# Nanobody substitutions against thiol-disulphide oxidoreductase DCC

Target, thiol-disulphide oxidoreductase DCC from Alphaproteobacteria: MIQIYYDGKCGLCSKEIQHYKHIAPAGIFAWHDVATDPSPLMPLGVAQADALRRLHAKDSQDKMHIGVDAFIVIWRHLPRWHLLATFISIPGIRHVTNFAYARFADYRFKRLPHCQLS

Starting nanobody, numbered sequentially along the chain: QVQLVESGGGLVQAGGTLKLSCAASGSTYGINYMAWYRQAPGKQRELVASIFDNGKTYYADSVKGRFTISKDNAENTLYLRMNSLKPEDTAVYYCKANDKNGYSIDTYWGQGTQVTVSS

This is the structural model for those sequences.
């Protein structure tokens, strides 16, 4: 089962995750709001601040993916969204998209009070 | 690829001291987290202590005050100093390392070193 670690207190992040939950096939994903309950992060060696800063996904091979690569893990299992996953996976596009996401994620992280307590 | 080699295990009497070592070698992007886990017969593997690259540490309640985790960044070697050992500390101790880049975290495990604490 694929494990998703997301910021449930971020309004934008929550809306996006709720959409994925709605369209995802049953039994593929386990969803963890690590802003509310960070306890699943301890055995993973992932700081809560890092998980609030960027999306983390552990695939069925037990590999942890961060940022855009974590979204790709989700998209590959969604109807029609796997085409987006394939396109974004092109190395040049992936790197640019991940860089842009990182700048957005850092900006959002700095402005949210619950992220500053980590 | 990262290879982890544990050493320092053995048989010790209750109340004794052991120091475990875990040498990390191979190509890395950057090891940002190392930890000691243990697994007693018939039990699940449990986290004992961990250390991040910024020096922040964690200890399980069962070992807090008795065990000390440390890392030599120059040699990429993780240590666990175990004082006041108890028979319930008997387990195979495993080293874990996370090798992190901007896209993923690769996790590596050692083969384990046996620690046996006799009464």

All structures and binding effects described here came from calculation rather than experiment.

## Y103E and I105P

Combining Y103E and I105P in CDR3 was predicted to destabilize the complex greatly, and no reliable pose emerged. Tyr103 had packed against target Asp69, His95 and Asn98, and Ile105 against target Met64 and Ile66. Both had also formed main-chain hydrogen bonds with the target. Glutamate lacks the ring and proline the backbone NH, so either could have been responsible.

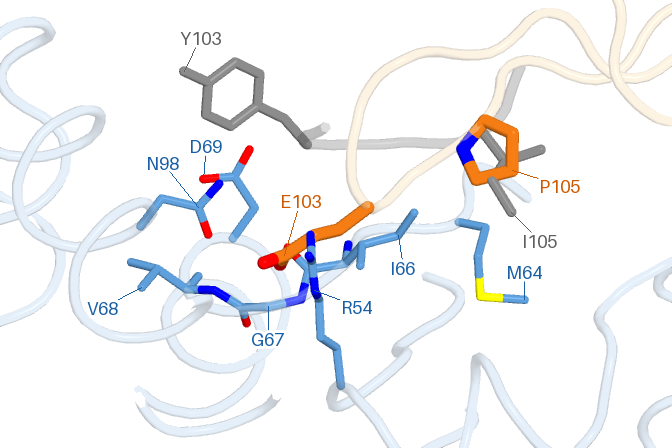
Y103E and I105P overlaid on the earlier pose near target Met64, Ile66 and Asp69, with old side chains gray, new ones orange and target residues blue. The close-ups each come from a single predicted structure, whose polar contacts are dashed; the text goes by what most predictions agree on, which may be fewer bonds.

## Y103L and S104G

The calculation strongly disfavored Y103L with S104G, leaving the binding mode uncertain. Leucine could not reproduce the tyrosine's hydrogen bond to target His95. Glycine may have loosened the backbone where Ser104 had grazed the target strand from Lys63 to Ile66.

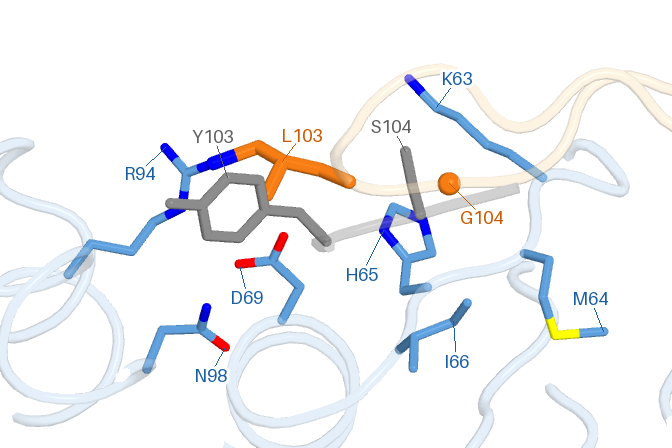
Y103L and S104G beside target Lys63 to Ile66, Asp69 and Asn98.

## G102D

G102D, in CDR3, was predicted to stabilize the complex and became the running best. Like glycine, the aspartate only brushed target Ile66 and Asn98, but it also approached target Arg54, and binder Tyr103 gained packing against target Arg94. A less flexible loop or attraction to the arginine may have helped, although no salt bridge appeared.

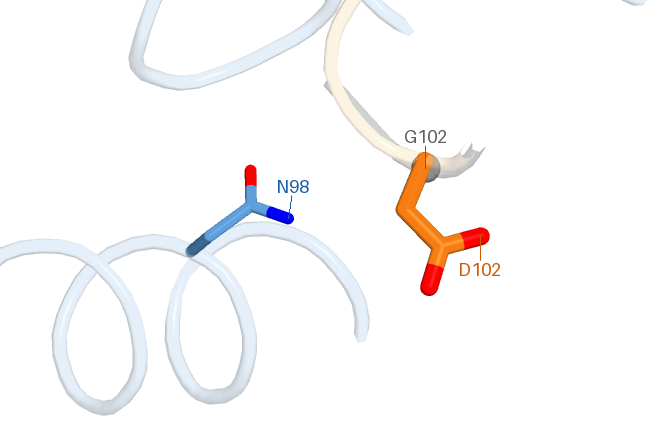
G102D near target Asn98.

## I105N

A large predicted destabilization followed I105N. Asparagine still lay against target Met64 but lost the main-chain hydrogen bond to it and the packing on target Ile66. Binder Asp106 also lost its salt bridge to target Lys63. The branched, nonpolar isoleucine probably held this stretch of CDR3 against the target strand.

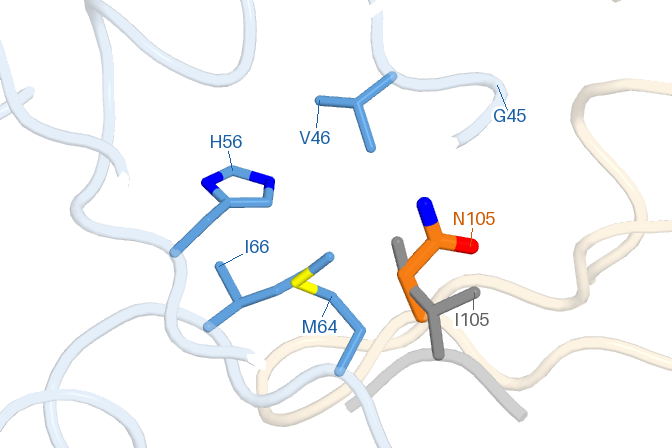
I105N among target Val46, His56, Met64 and Ile66.

## D102E

D102E left predicted stability essentially unchanged, and aspartate was retained. The longer acid stayed loosely near target Arg54 and Ile66. Binder Lys100 and Tyr103 lost some packing, with no evident cost.

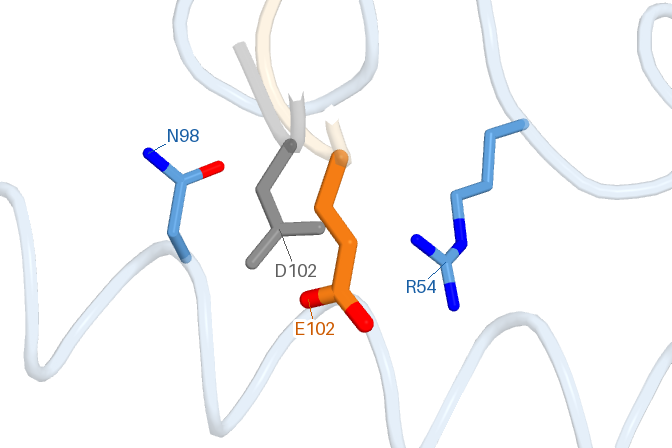
D102E near target Arg54 and Asn98.

## S104Q

S104Q was heavily disfavored by the calculation. Glutamine kept only a glancing contact with target Ile66, and neighboring binder Tyr103 lost its main-chain hydrogen bond to that residue and its packing on target Asp69. New contacts at binder Tyr33 and Asp102 did not compensate. The larger side chain probably displaced the loop from the strand.

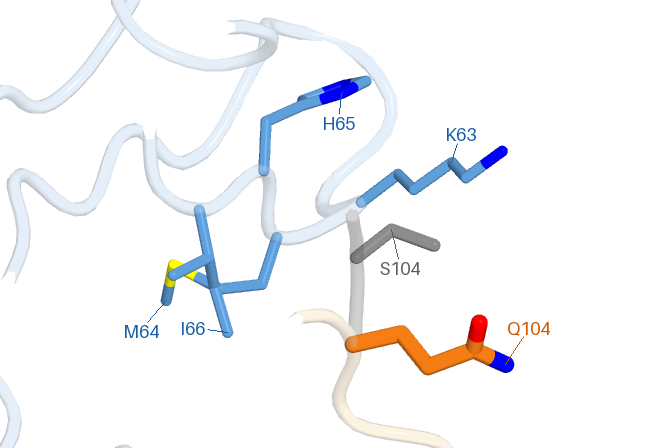
S104Q alongside target Lys63, Met64, His65 and Ile66.

## K100L and D102Q

Together, K100L and D102Q were predicted to destabilize the complex. In CDR3, Lys100 had formed a salt bridge with target Asp50 and packed on target Ile66. Leucine made neither interaction, while Gln102 removed a negative charge near target Arg54. The two effects could not be separated.

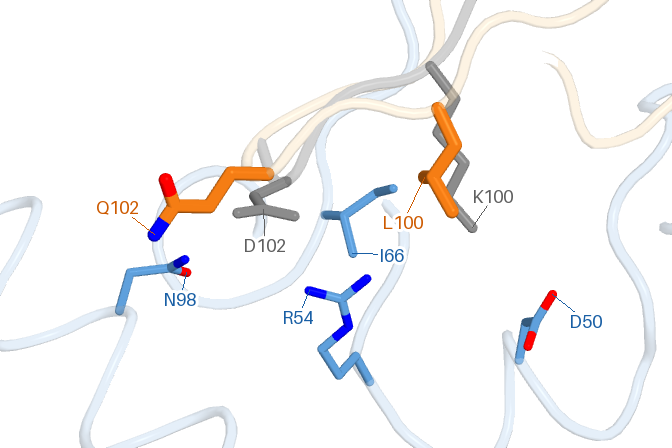
K100L and D102Q near target Asp50, Arg54, Ile66 and Asn98.

## K100M

The calculation favored K100M, which joined G102D in the running best. Methionine gave up the salt bridge to target Asp50 but kept the packing on target Ile66. Its unbranched chain may have reached Ile66 more readily than leucine's, without placing a positive charge near target Arg54.

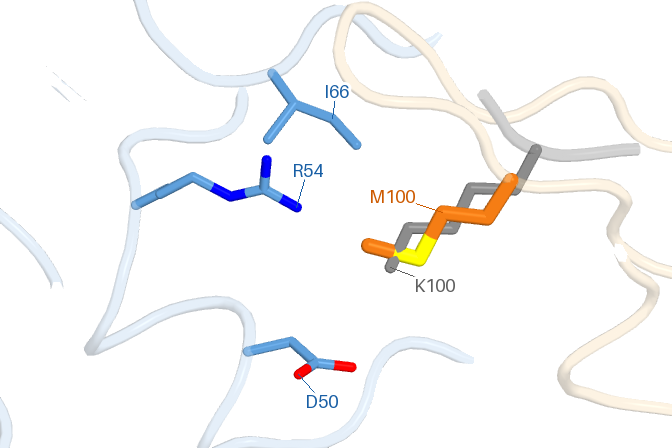
K100M with target Asp50, Arg54 and Ile66.

## N32K and Y103K

N32K in CDR1, paired with Y103K, was strongly disfavored, and the calculation did not settle on a pose. Asn32 had been only marginally in contact with target Asp50, whereas Tyr103 now packed against target Val68, Asp69, Arg94, His95 and Asn98. Loss of the ring seemed the likelier cause, though it was not isolated.

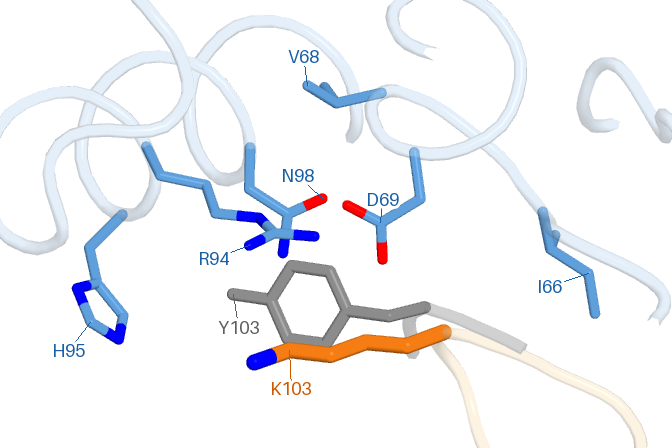
Y103K among target Ile66, Val68, Asp69, Arg94, His95 and Asn98.

## D102G and S104D

D102G with S104D was predicted to be severely destabilizing and gave no dependable pose. The backbone of Asp102 had by then been hydrogen-bonded to target Asn98. Restoring glycine undid an earlier gain, while Asp104 put a charge against the target strand, and both may have contributed.

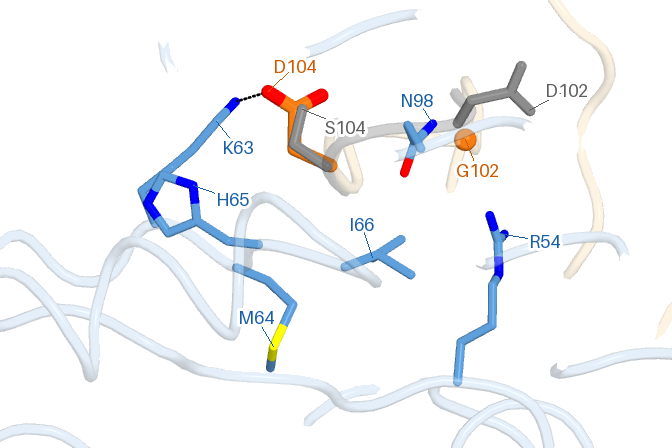
D102G and S104D near target Arg54, Lys63 to Ile66 and Asn98.

## G30S and D99E

G30S in CDR1 and D99E in CDR3 were jointly favored by the calculation, and both entered the running best. Neither position touched the target consistently before or after substitution, so the contacts did not explain the gain. An effect on loop shape was possible.

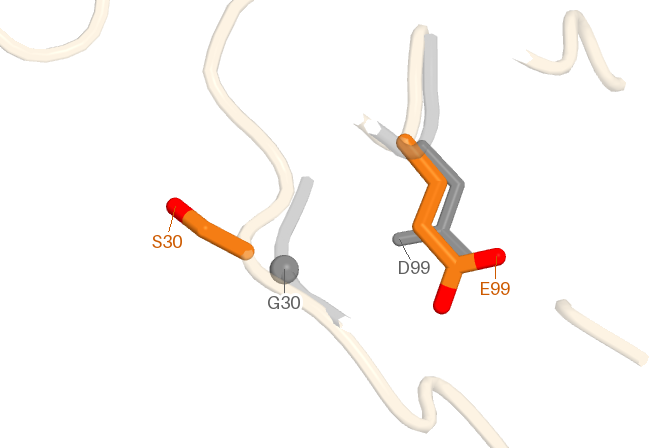
G30S and D99E, with no target residue close enough to be drawn.

## D102E in the updated background

Repeating D102E again made little difference to the calculation, and Asp102 stayed. Both acids formed the backbone hydrogen bond to target Asn98, consistent with an interaction insensitive to side-chain length.

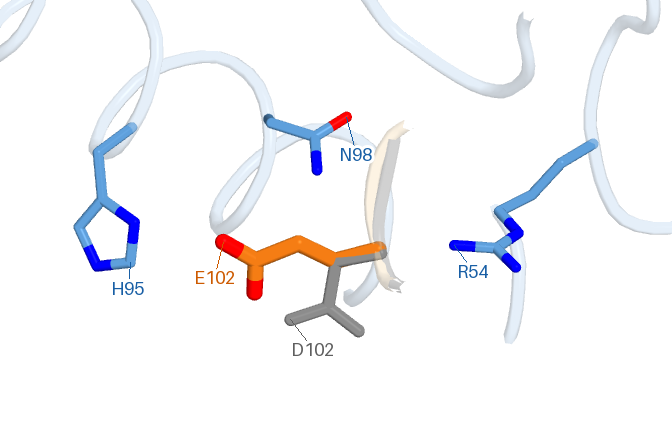
D102E near target Arg54, His95 and Asn98.

## Y33R

Y33R, in CDR1, was predicted to destabilize the complex substantially. Arginine still packed on target Gly45, but binder Lys96 and Asn98 lost their hydrogen bonds to the backbone of target Pro43 and Leu44, respectively. A flat ring probably seated this part of the target better than a flexible, charged chain.

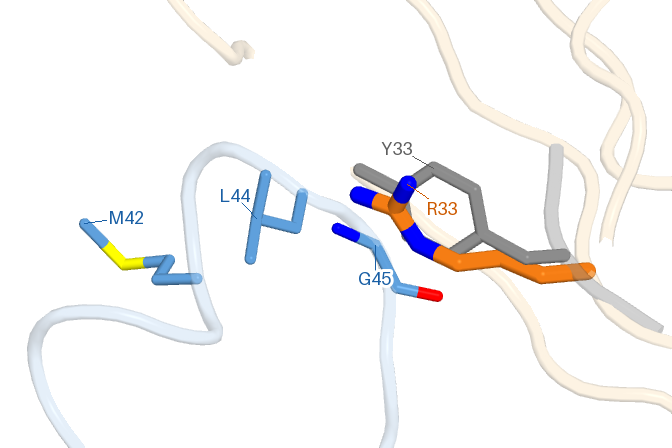
Y33R beside target Met42, Leu44 and Gly45.

## N101R and S104D

The CDR3 pair N101R and S104D was sharply disfavored by the calculation. Arg101 lost the asparagine's light contact with target Arg54 and Ile66. Asp104 replaced the serine's hydrogen bond to target Lys63 with a salt bridge, but binder Leu47, Asp102 and Tyr103 lost contacts with target Met42, Asn98 and Val68, respectively. Either substitution could have shifted the interface enough to outweigh the new ion pair.

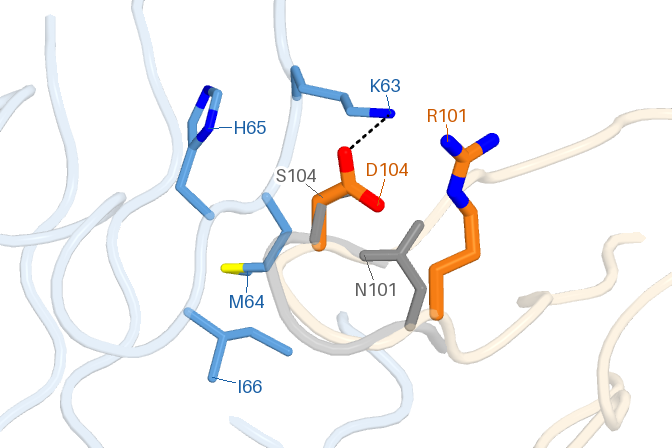
N101R and S104D with target Lys63, Met64, His65 and Ile66.

## F52Y

The calculation was largely indifferent to F52Y in CDR2, so phenylalanine was kept. Both rings packed on the target loop of Gly45, Val46 and Ala47, and the added hydroxyl found no hydrogen-bonding partner on the target.

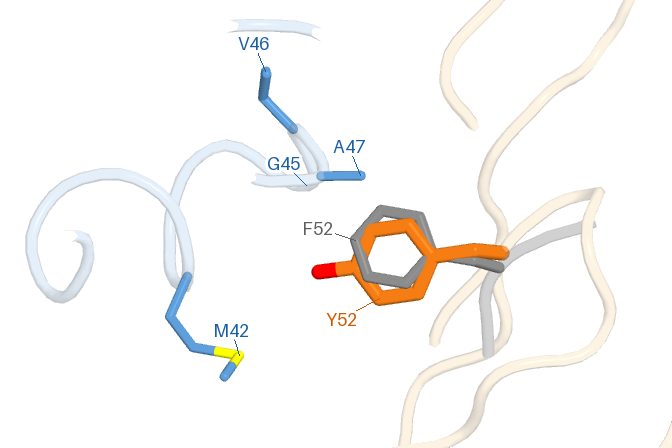
F52Y against target Met42, Gly45, Val46 and Ala47.

## Y103D

For Y103D, the predicted destabilization was large. Aspartate kept the main-chain hydrogen bond to target Ile66 and formed a salt bridge with target Arg94. However, it sat close to the like charge of target Asp69 and lost the tyrosine's contacts with target Val68, His95 and Asn98. Hydrogen bonds from binder Asn98 to target Gly45 and from binder Asp102 to target Asn98 also disappeared. One ion pair apparently could not replace a ring bridging several residues.

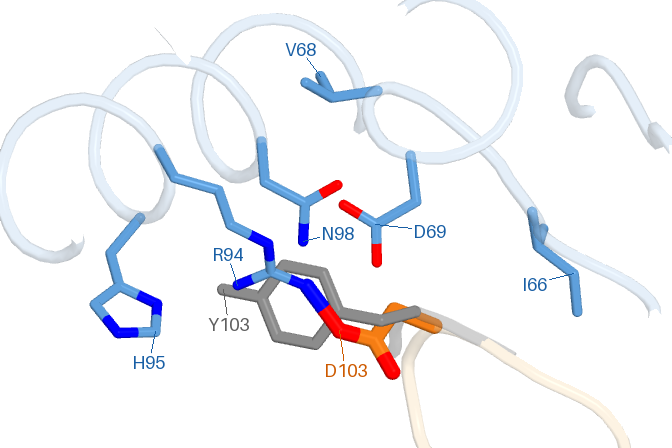
Y103D among target Ile66, Val68, Asp69, Arg94, His95 and Asn98.

## K96Y

K96Y, at the base of CDR3, was disfavored by the calculation. Lysine had hydrogen-bonded to the backbone of target Pro43, whereas tyrosine made no lasting target contact, probably because the rigid ring could not reach the same carbonyl. Binder Met100 gained packing on target Asp50, but framework Leu47 lost its packing on target Met42.

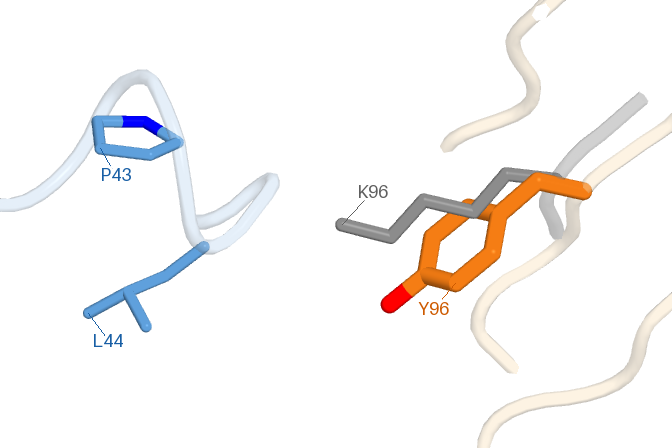
K96Y near target Pro43 and Leu44.

## Final design and target preferences

The best design carried G30S, D99E, K100M and G102D. It was strongly favored over the starting nanobody, and its interface was predicted with confidence.

Final sequence: QVQLVESGGGLVQAGGTLKLSCAASGSTYSINYMAWYRQAPGKQRELVASIFDNGKTYYADSVKGRFTISKDNAENTLYLRMNSLKPEDTAVYYCKANEMNDYSIDTYWGQGTQVTVSS

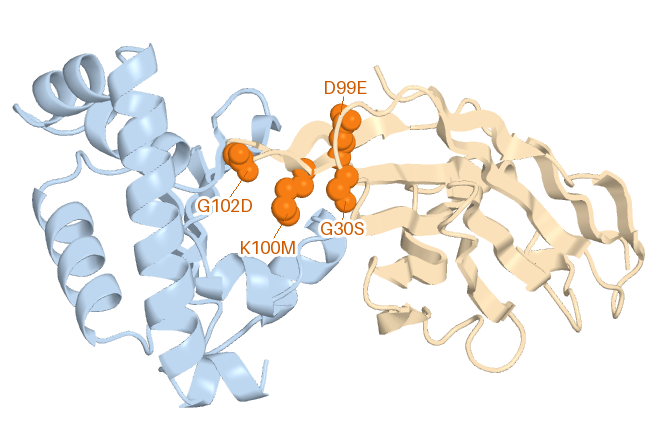
The final complex, with the target pale blue, the binder pale orange and the substituted side chains as orange spheres.

The predictions favored a CDR3 running along the target strand from Lys63 to Ile66, held by main-chain hydrogen bonds from binder Tyr103 and Ile105 and a salt bridge from Asp106. They favored tyrosine at binder position 103, a small serine at 104 and nonpolar isoleucine at 105. Methionine was preferred to lysine at 100, and either acid suited 102.

Around target Met42 to Ala47, the modelled interface relied on aromatic rings at binder positions 33, 52 and 58, with phenylalanine or tyrosine acceptable at 52. Binder Leu47 added packing, and binder Lys96 and Asn98 hydrogen-bonded to the target backbone.

The predictions argued against replacing Tyr103, enlarging Ser104, or introducing asparagine at 105, arginine at 33 or tyrosine at 96. Salt bridges alone were a poor guide: the variants that added one were disfavored, while giving one up at position 100 was favored.